Designing a minibinder against a stress-response A/B barrel protein

The surface our binder covers is a helical stretch of the target, together with the strands and loops beside it, where hydrophobic side chains lie among charged ones. The target is a stress-response A/B barrel domain-containing protein from ferns of the family Pteridaceae, and the binder is a helical chain of 63 residues. Every structure and binding effect here is predicted by computation, not measured in a laboratory.

Target sequence: MAASYAKPSRTTPMCDNVDDTFSIKCDEKKTCKDDCKPSSAVEHWVLFNMPYLQGDQEGKILRALYDLQYQFDNVDAFIVGRVLNKVEKVTHALFVRFPTVEMLKDYYKSEALSRVICSMLPHLYGEIVIDYVSATGPLDTNQKDPMCATVTLLRKKKDVCSGEIDCALHSLMGAVDELGFVKGFTAGSNVFIRGDKHFTHGFASYVKTVCELEKLEENSHYAKTLHHKVLPLSCSTVTVNVMAFKPIKSCL

Starting binder: SDEIVEKEIEDFYNANKELGSGSMLDPYLIIQKFLEEKGYDIAPVWLPLVRFLRKVYRRRQAQ

Co-folded model of the target and the binder:
């Protein structure tokens, strides 16, 4: 029960003496006028390397990925598309928001996913995944069909405690909340334990247009918070911008 | 590491590939069934599994 989450005031991240296991809540002493409800929804991001995929074959693969959402009940949000920015060894991205981690686990073991991945193998040279439950608050439910997103996967430095990175991500959420055009922001730690080279945290912003991604990236408060509070805690990051693929509508 | 997990996946698949149909999905399905019988999630090993599946695909293309 996070009854006292403080207003975003950049108060006191607690990193000098971290005795206790960090909880999703940064500080129990915070007063939280907005009753912070635990989120069970999970943000699933896959970054693909398909460097030679183009034309009709690209359209076919993107449609197959797009259609995955209809194999699962109650997918809350979905994006698949070609990456808009230049990212080494990342060309396409998939985003799915599942209502629960249990639904995400069902997705991973589904025959539907395995068939789509198998069909991609001629084109697929690499993949990166992160799965996180947002620790920064509820998502705007109007984001069931987001048009654009930016996601950052990061691996925290070994000497950074979990509370430090969580507080930094919370500060970033505060900077994003000042912007009226950002439809949602999520951030959290990877829900699955993976090897030491895997990304430990993810955060994403959801907007309506590509221009709004540019406005976010150029915003001085967001940029300062990202570069001064978040990035110094990481040893590796990947940032991906994506616009939702829209399949060509056919006659019924 | 992912390399160690991928090797374990390969060894298990090779020991049990007679259970498969010869499909490209066999490594995925055989490993999934093993993990489910042990009560383990596929999600933490999904990346090494996809890497192994790609390796099997490339080997079959070279034949």
């Amino acid at each position: 029960m996070a009854a006292s989450y403080a207003k975003p005031s950049r108060t006191t991240p607690m990193c000098d003496n971290v005795d206790d296991t960090f909880s999703i809540k940064c500080d129990e002493k915070k007063t939280c006028k907005d009753d912070c409800k635990p989120s069970s929804a999970v943000e699933h991001w896959v970054l693909f390397n398909m460097p030679y995929l183009q034309g009709d074959q690209e359209g076919k693969i993107l449609r197959a990925l797009y259609d995955l959402q209809y194999q699962f009940d109650n997918v809350d949000a979905f994006i698949v598309g070609r990456v808009l920015n230049k990212v080494e060894k990342v060309t396409h991205a998939l985003f799915v928001r599942f209502p629960t981690v249990e639904m995400l686990k069902d997705y991973y073991k589904s025959e539907a996913l395995s068939r789509v991945i198998c069909s991609m193998l001629p084109h697929l040279y690499g993949e990166i995944v992160i799965d996180y439950v947002s620790a920064t608050g509820p998502l705007d439910t109007n984001q069931k069909d987001p048009m654009c997103a930016t996601v950052t996967l990061l691996r925290k430095k070994k000497d950074v405690c979990s509370g430090e990175i969580d507080c930094a991500l919370h500060s970033l959420m505060g900077a994003v909340d000042e912007l009226g055009f950002v439809k949602g922001f999520t951030a959290g730690s990877n829900v699955f334990i993976r090897g030491d080279k895997h990304f430990t945290h993810g955060f994403a912003s959801y907007v309506k247009t590509v221009c709004e991604l540019e406005k976010l990236e150029e915003n001085s408060h967001y940029a300062k918070t990202l570069h001064h509070k978040v990035l110094p805690l990481s040893c590796s990051t990947v940032t991906v911008n994506v616009m939702a693929f829209k399949p060509i509508k056919s006659c019924l | 590491s992912d390399e160690i997990v991928e090797k374990e996946i390969e060894d298990f698949y090779n020991a049990n590939k007679e259970l498969g149909s010869g499909s490209m999905l066999d490594p995925y399905l055989i490993i999934q069934k093993f993990l489910e019988e042990k009560g383990y999630d596929i999600a933490p090993v999904w990346l090494p599994l996809v890497r192994f599946l790609r390796k099997v695909y490339r080997r079959r293309q070279a034949q």

The binder makes contact mainly through its third and fourth helices. All mutations are in the binder, and each design is built on and compared with the working design, the best so far.

Problem. What happens to predicted binding if we go with V50I?

Solution. It is roughly unchanged, so we keep valine. Either side chain, in the middle of the fourth helix, rests against target I117 and E127. The extra carbon seems to fit without finding a new partner.

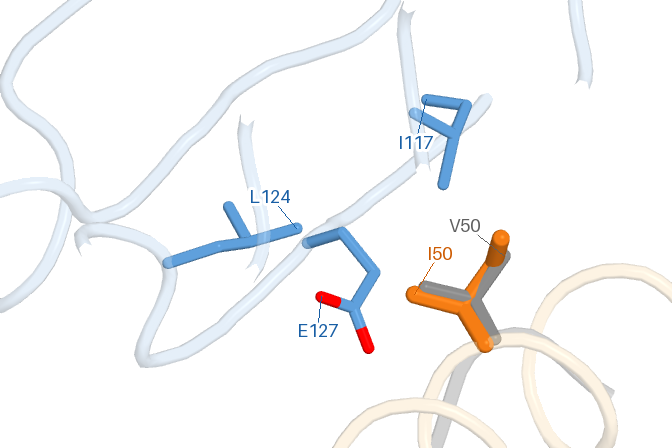
V50I near target I117, L124 and E127, with the old side chain gray, the new one orange and target residues blue. Only one of the repeated predictions is pictured each time, with dashes for its possible hydrogen bonds; only those that persist from model to model count as bonds in the text.

Problem. What does I42W do to modelled binding?

Solution. It weakens it. At the start of the fourth helix, tryptophan touches target Y108 and K109, as isoleucine does. However, binder Q32 stops nestling against target K109, and binder W46 leaves target V46. The bulky ring may crowd its neighbors out of position.

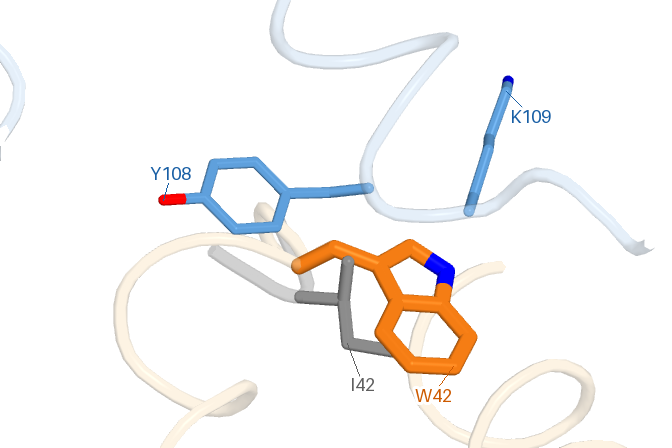
I42W beside target Y108 and K109.

Problem. Is L53V a predicted improvement over the working design?

Solution. No, it is on par. Leucine, further along the fourth helix, leans on target L121, while the shorter valine only grazes target C118 and L121. A snug fit here appears to be optional.

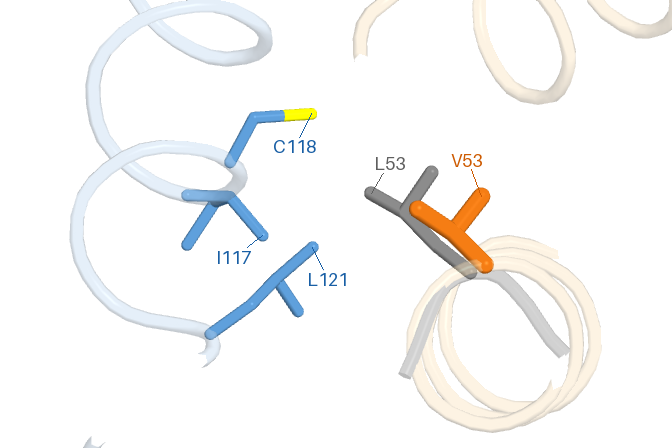
L53V near target I117, C118 and L121.

Problem. Does A43Y+L53I+Y57F reduce the binder's expected hold on the target?

Solution. Yes, sharply. In the working design, these fourth-helix residues cover both ends of the site: A43 meets target Y108 and F192, L53 meets target L121, and Y57 meets target L121 and P122. The variant cannot be placed reliably, so we cannot say which mutation is responsible.

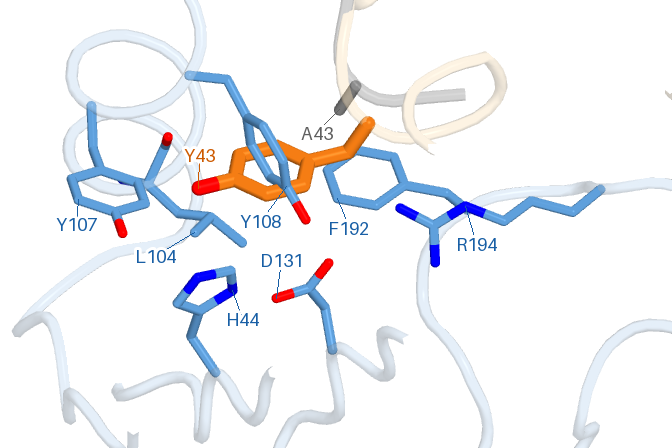
A43Y laid onto the earlier pose, near target Y108, F192 and R194.

Problem. Is computed binding diminished in A43Y+L47I+L53H?

Solution. No, it stays about level. Tyrosine adds target K105 to alanine's partners, I47 keeps target V129 but loses E127, and histidine reaches target C118 as well as L121. Binder P44 leaves target F192, and binder W46 trades target V46 for V129. Gains and losses may cancel, and tyrosine at 43 can evidently be accommodated.

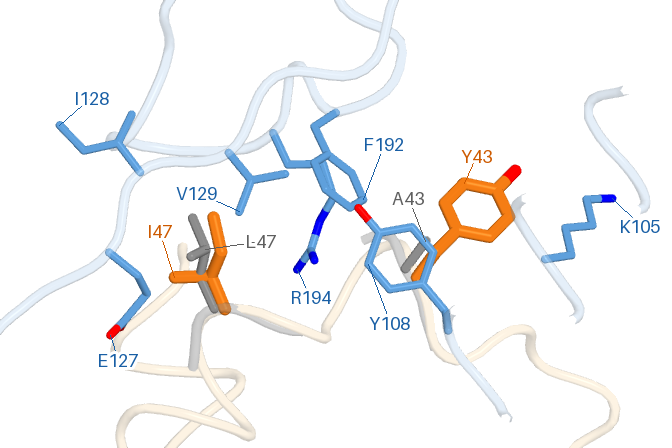
A43Y and L47I among target K105, Y108, E127, V129 and F192.

Problem. Is there any predicted benefit from Y28F+L53F+R54H?

Solution. None; it is a serious liability, with no dependable placement on the target. Phenylalanine lacks the hydroxyl of Y28, a third-helix residue that hydrogen-bonds to the backbone of target Y108. Histidine is poorly suited to replace R54's salt bridge with target E127, and F53 brings a ring to where leucine meets target L121. Any of these could contribute.

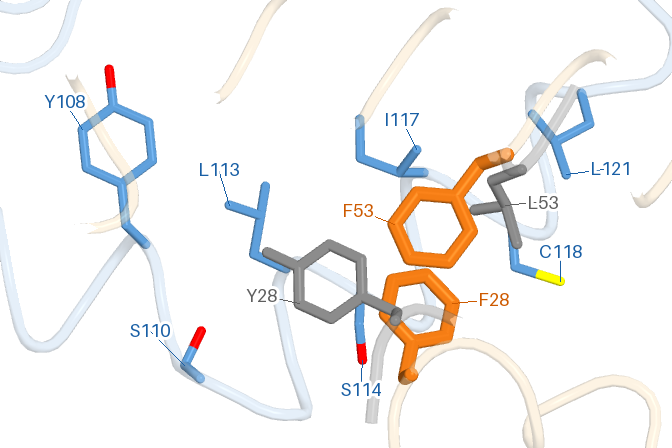
Y28F and L53F laid onto the earlier pose, near target Y108, S114, C118 and L121.

Problem. What happens to modelled binding with L25A+Y28E+Q32R?

Solution. It gets much weaker, and the binder shifts. Alanine gives up leucine's contacts with target S114, R115 and C118, while glutamate only brushes target S114. The hydrogen bonds from positions 28 and 32 to the backbone of target Y108 and K109 disappear. Together, the mutations seem to strip the third helix of much of its grip.

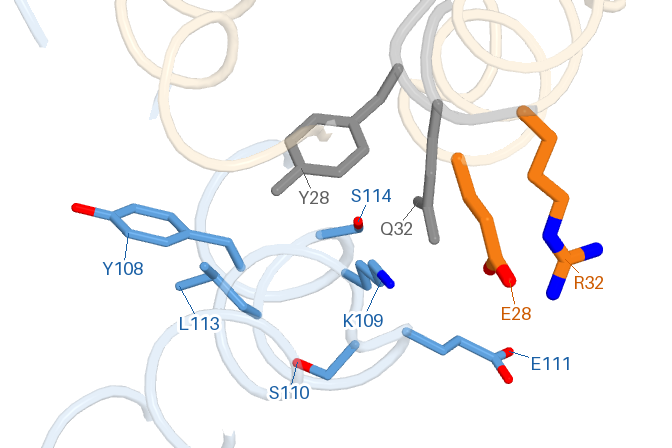
Y28E and Q32R near target Y108, K109 and S114.

Problem. What does D2Q+Q32W+A43Y do to predicted binding?

Solution. It weakens it greatly, and the binder's position becomes uncertain. The mutations replace D2, which hydrogen-bonds from the first helix to target H198, and Q32, which does so to the backbone of target K109. Since Y43 is tolerated in another combination, disturbing those polar contacts is a plausible but unproven cause.

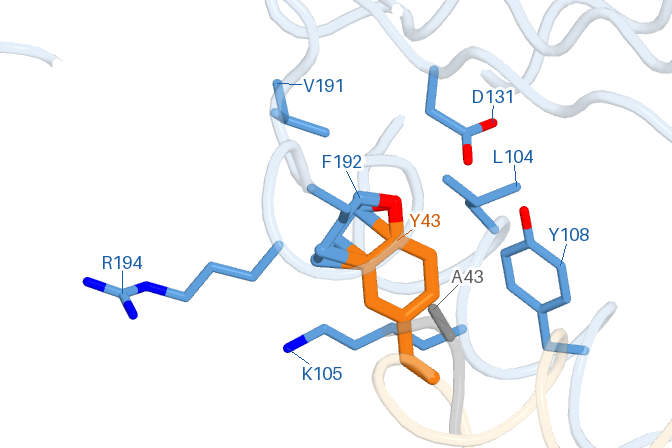
A43Y near target K105, Y108, F192 and R194.

Problem. Is I42Y expected to improve on the working design?

Solution. No, it is a step backward. Tyrosine retains target Y108 and K109, but binder Q32 loses both its hydrogen bond and its close fit to target K109, and binder L25 leaves target S114. As with tryptophan, a large ring here appears to unsettle the third helix.

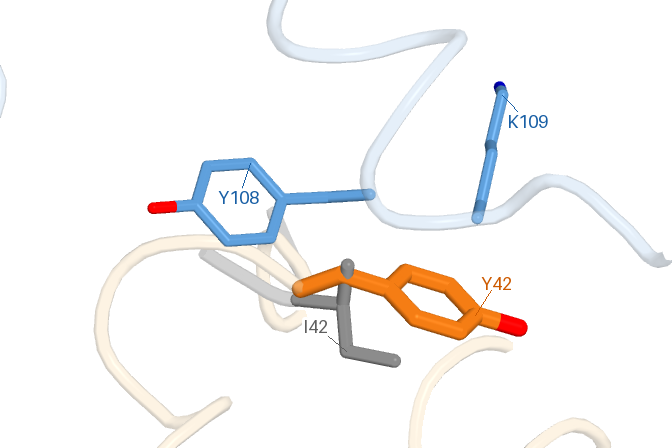
I42Y beside target Y108 and K109.

Problem. Does E37D reduce the predicted hold on the target?

Solution. No, the hold becomes firmer, and this is our new working design. The mutation shortens an acidic side chain in the third helix, but neither version has a lasting contact with the target, and binder L53 actually loosens against target L121. The contacts do not explain the gain.

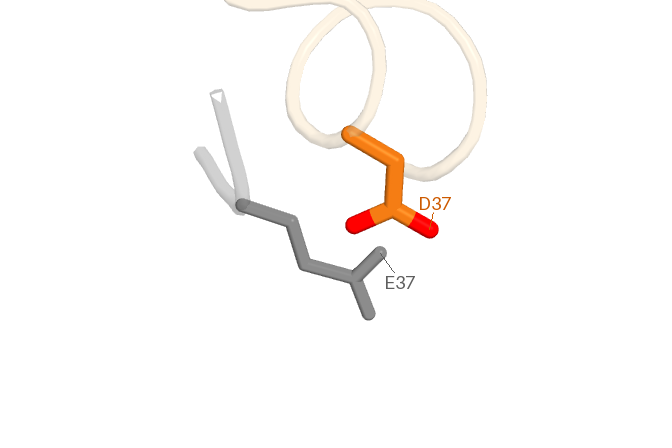
E37D, with no target residue close enough to be drawn.

Problem. Is modelled binding diminished by A43P?

Solution. Yes, severely, and no trustworthy arrangement emerges. In the working design, alanine sits against target Y108 and F192, and its backbone hydrogen-bonds to target R194. Proline restricts the backbone and, directly before binder P44, may distort the start of the fourth helix.

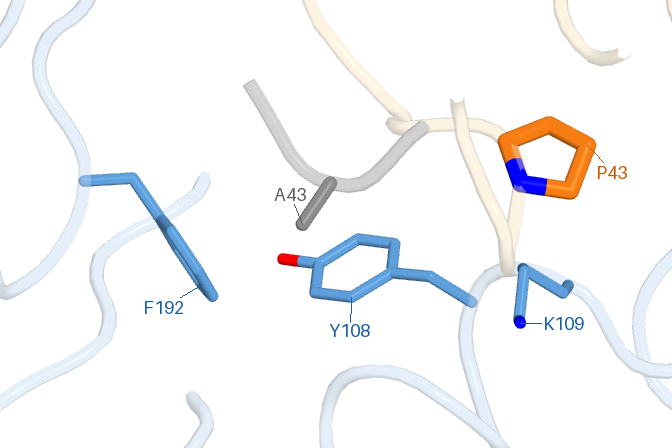
A43P laid onto the earlier pose, near target Y108, K109 and F192.

Problem. Is there any computed benefit from P27V+P44E+L53M?

Solution. Yes, and all three mutations join E37D in the working design. Position 27 has no settled target contact before or after, and glutamate at 44 touches target F192 as proline does. Flexible methionine restores close contact with target L121. Binder D41 also forms a salt bridge with target K105, and binder R54 reaches target L124. Removing prolines may ease the helices, but no single mutation can take the credit.

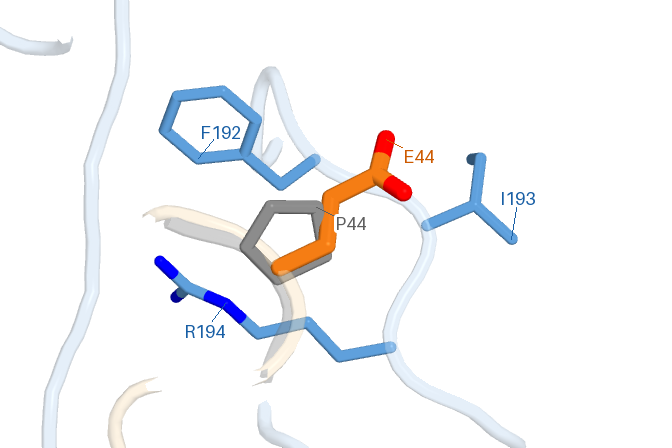
P44E near target F192, I193 and R194.

Problem. What happens to expected binding if we take A43G+R54I+Y57I?

Solution. Very little, so the working design stands. Glycine keeps only the backbone bond to target R194. I54 still lies against target L124 and Y125, but loses the salt bridge to E127 and the hydrogen bond to Y125, while I57 keeps target L121 and drops P122. New contacts from binder W46 to target E127 and V129 may compensate.

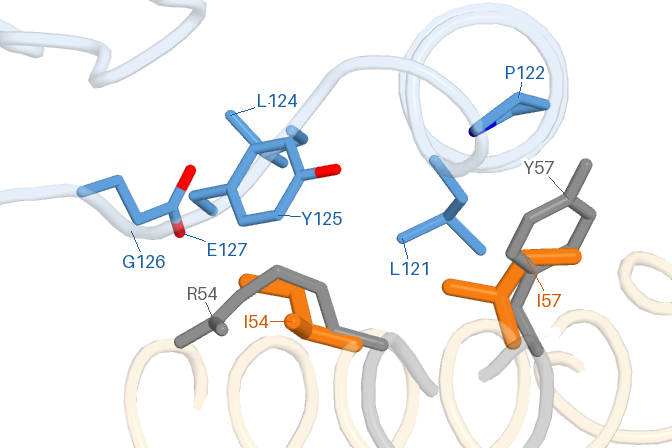
R54I and Y57I near target L121, P122, L124, Y125 and E127.

Problem. What does A43Y+L47P+Y57I do to computed binding?

Solution. It weakens it drastically. The binder moves, and none of the mutated residues stays engaged with the target. L47 had covered target E127, V129 and H198. Because Y43 and I57 are each tolerated in other combinations, a proline disrupting the fourth helix is the likeliest suspect.

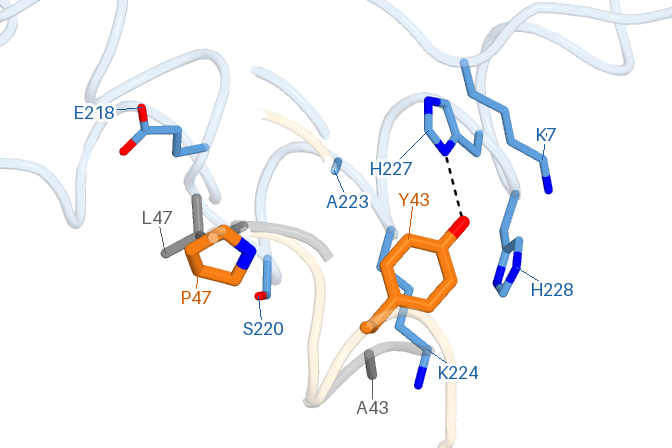
A43Y and L47P, with the old binder laid onto the new pose, near target E218, K224 and H227.

Problem. Is A43E a predicted improvement?

Solution. No, it is comparable. Glutamate keeps alanine's contacts and reaches target K105, but binder D41 loses its salt bridge to that lysine, and binder M24 leaves target L121. One interaction may simply replace another.

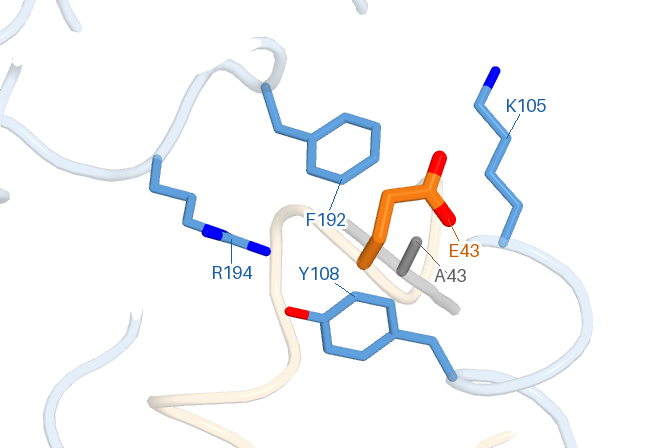
A43E among target K105, Y108, F192 and R194.

Problem. Does L29W+L47D+M53W loosen the modelled hold?

Solution. Yes, greatly, leaving no credible placement. Large rings replace L29, which meets target E111 from the third helix, and M53, which meets target L121. Aspartate puts a negative charge where leucine lies against target V129 and the acidic E127. Crowding and repulsion are both possible, and we cannot separate them.

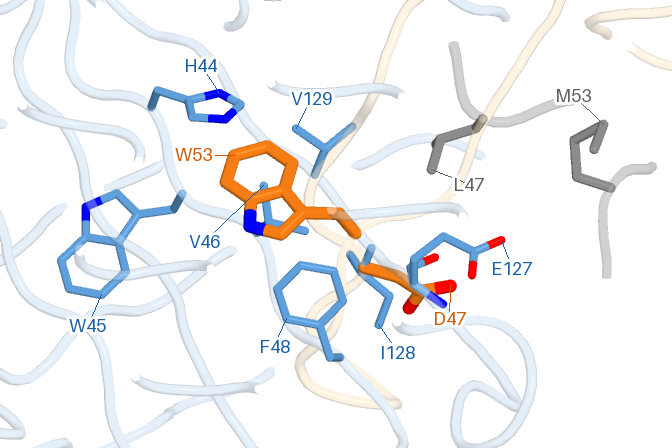
L47D and M53W laid onto the earlier pose, near target V46, E127 and V129.

Problem. Is predicted binding diminished in A43S+W46F+M53I?

Solution. No, it holds about steady. Serine preserves alanine's contacts, and isoleucine still meets target L121. Phenylalanine loses target V46 but keeps Y108, L113 and I117, so a smaller aromatic ring seems sufficient for this hydrophobic patch.

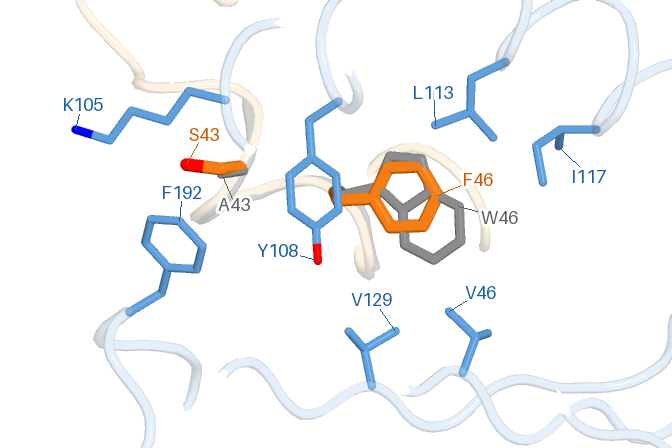
W46F and A43S near target V46, Y108, L113, I117 and F192.

Problem. Is there any expected benefit from A43L?

Solution. No real benefit, and no real harm. Leucine adds target K105 but loses the backbone bond to target R194, while binder W46 exchanges target V46 for V129. That bond appears dispensable, which suggests that proline's trouble here comes from backbone shape.

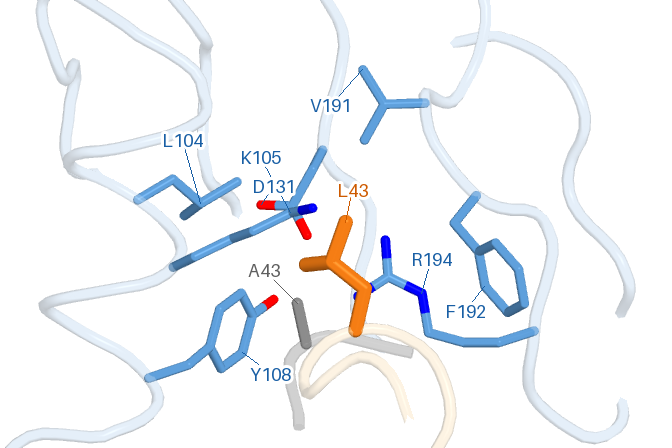
A43L near target K105, Y108, F192 and R194.

The best design overall carries P27V+E37D+P44E+L53M and is predicted to bind far better than the starting binder, with a confidently modelled interface.

Final binder: SDEIVEKEIEDFYNANKELGSGSMLDVYLIIQKFLEDKGYDIAEVWLPLVRFMRKVYRRRQAQ

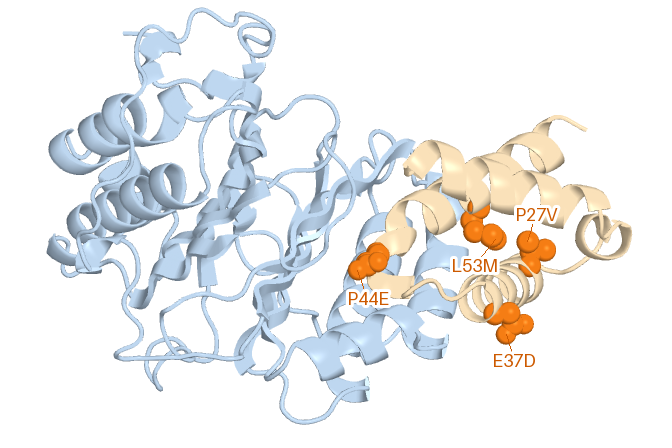
The final complex, with the target pale blue, the binder pale orange and side chains that differ from the start shown as orange spheres.

What does this target want from a binder? The predictions favor a hydrophobic face on the fourth helix: isoleucine rather than a large ring at 42, an aromatic at 46 against target Y108, L113 and I117, and aliphatic side chains at 47 and 50. Position 53, facing target L121, accepts several medium-sized residues, with methionine in the best design. Position 43 takes anything tried from glycine to tyrosine, except proline. Binder R54 and Y57 cover the far end of the site, though isoleucines can stand in for them in one combination.

On the third helix, the predictions favor keeping L25 and Y28 against the target's helix, and Q32 bonded to the backbone of target K109. They also favor aspartate at 37, for reasons the contacts leave open, and V27, E44 and M53 as a set. Avoid proline at 43, and be wary of proline or aspartate at 47 and of phenylalanine or tryptophan at 53, though these last four appear only alongside other mutations.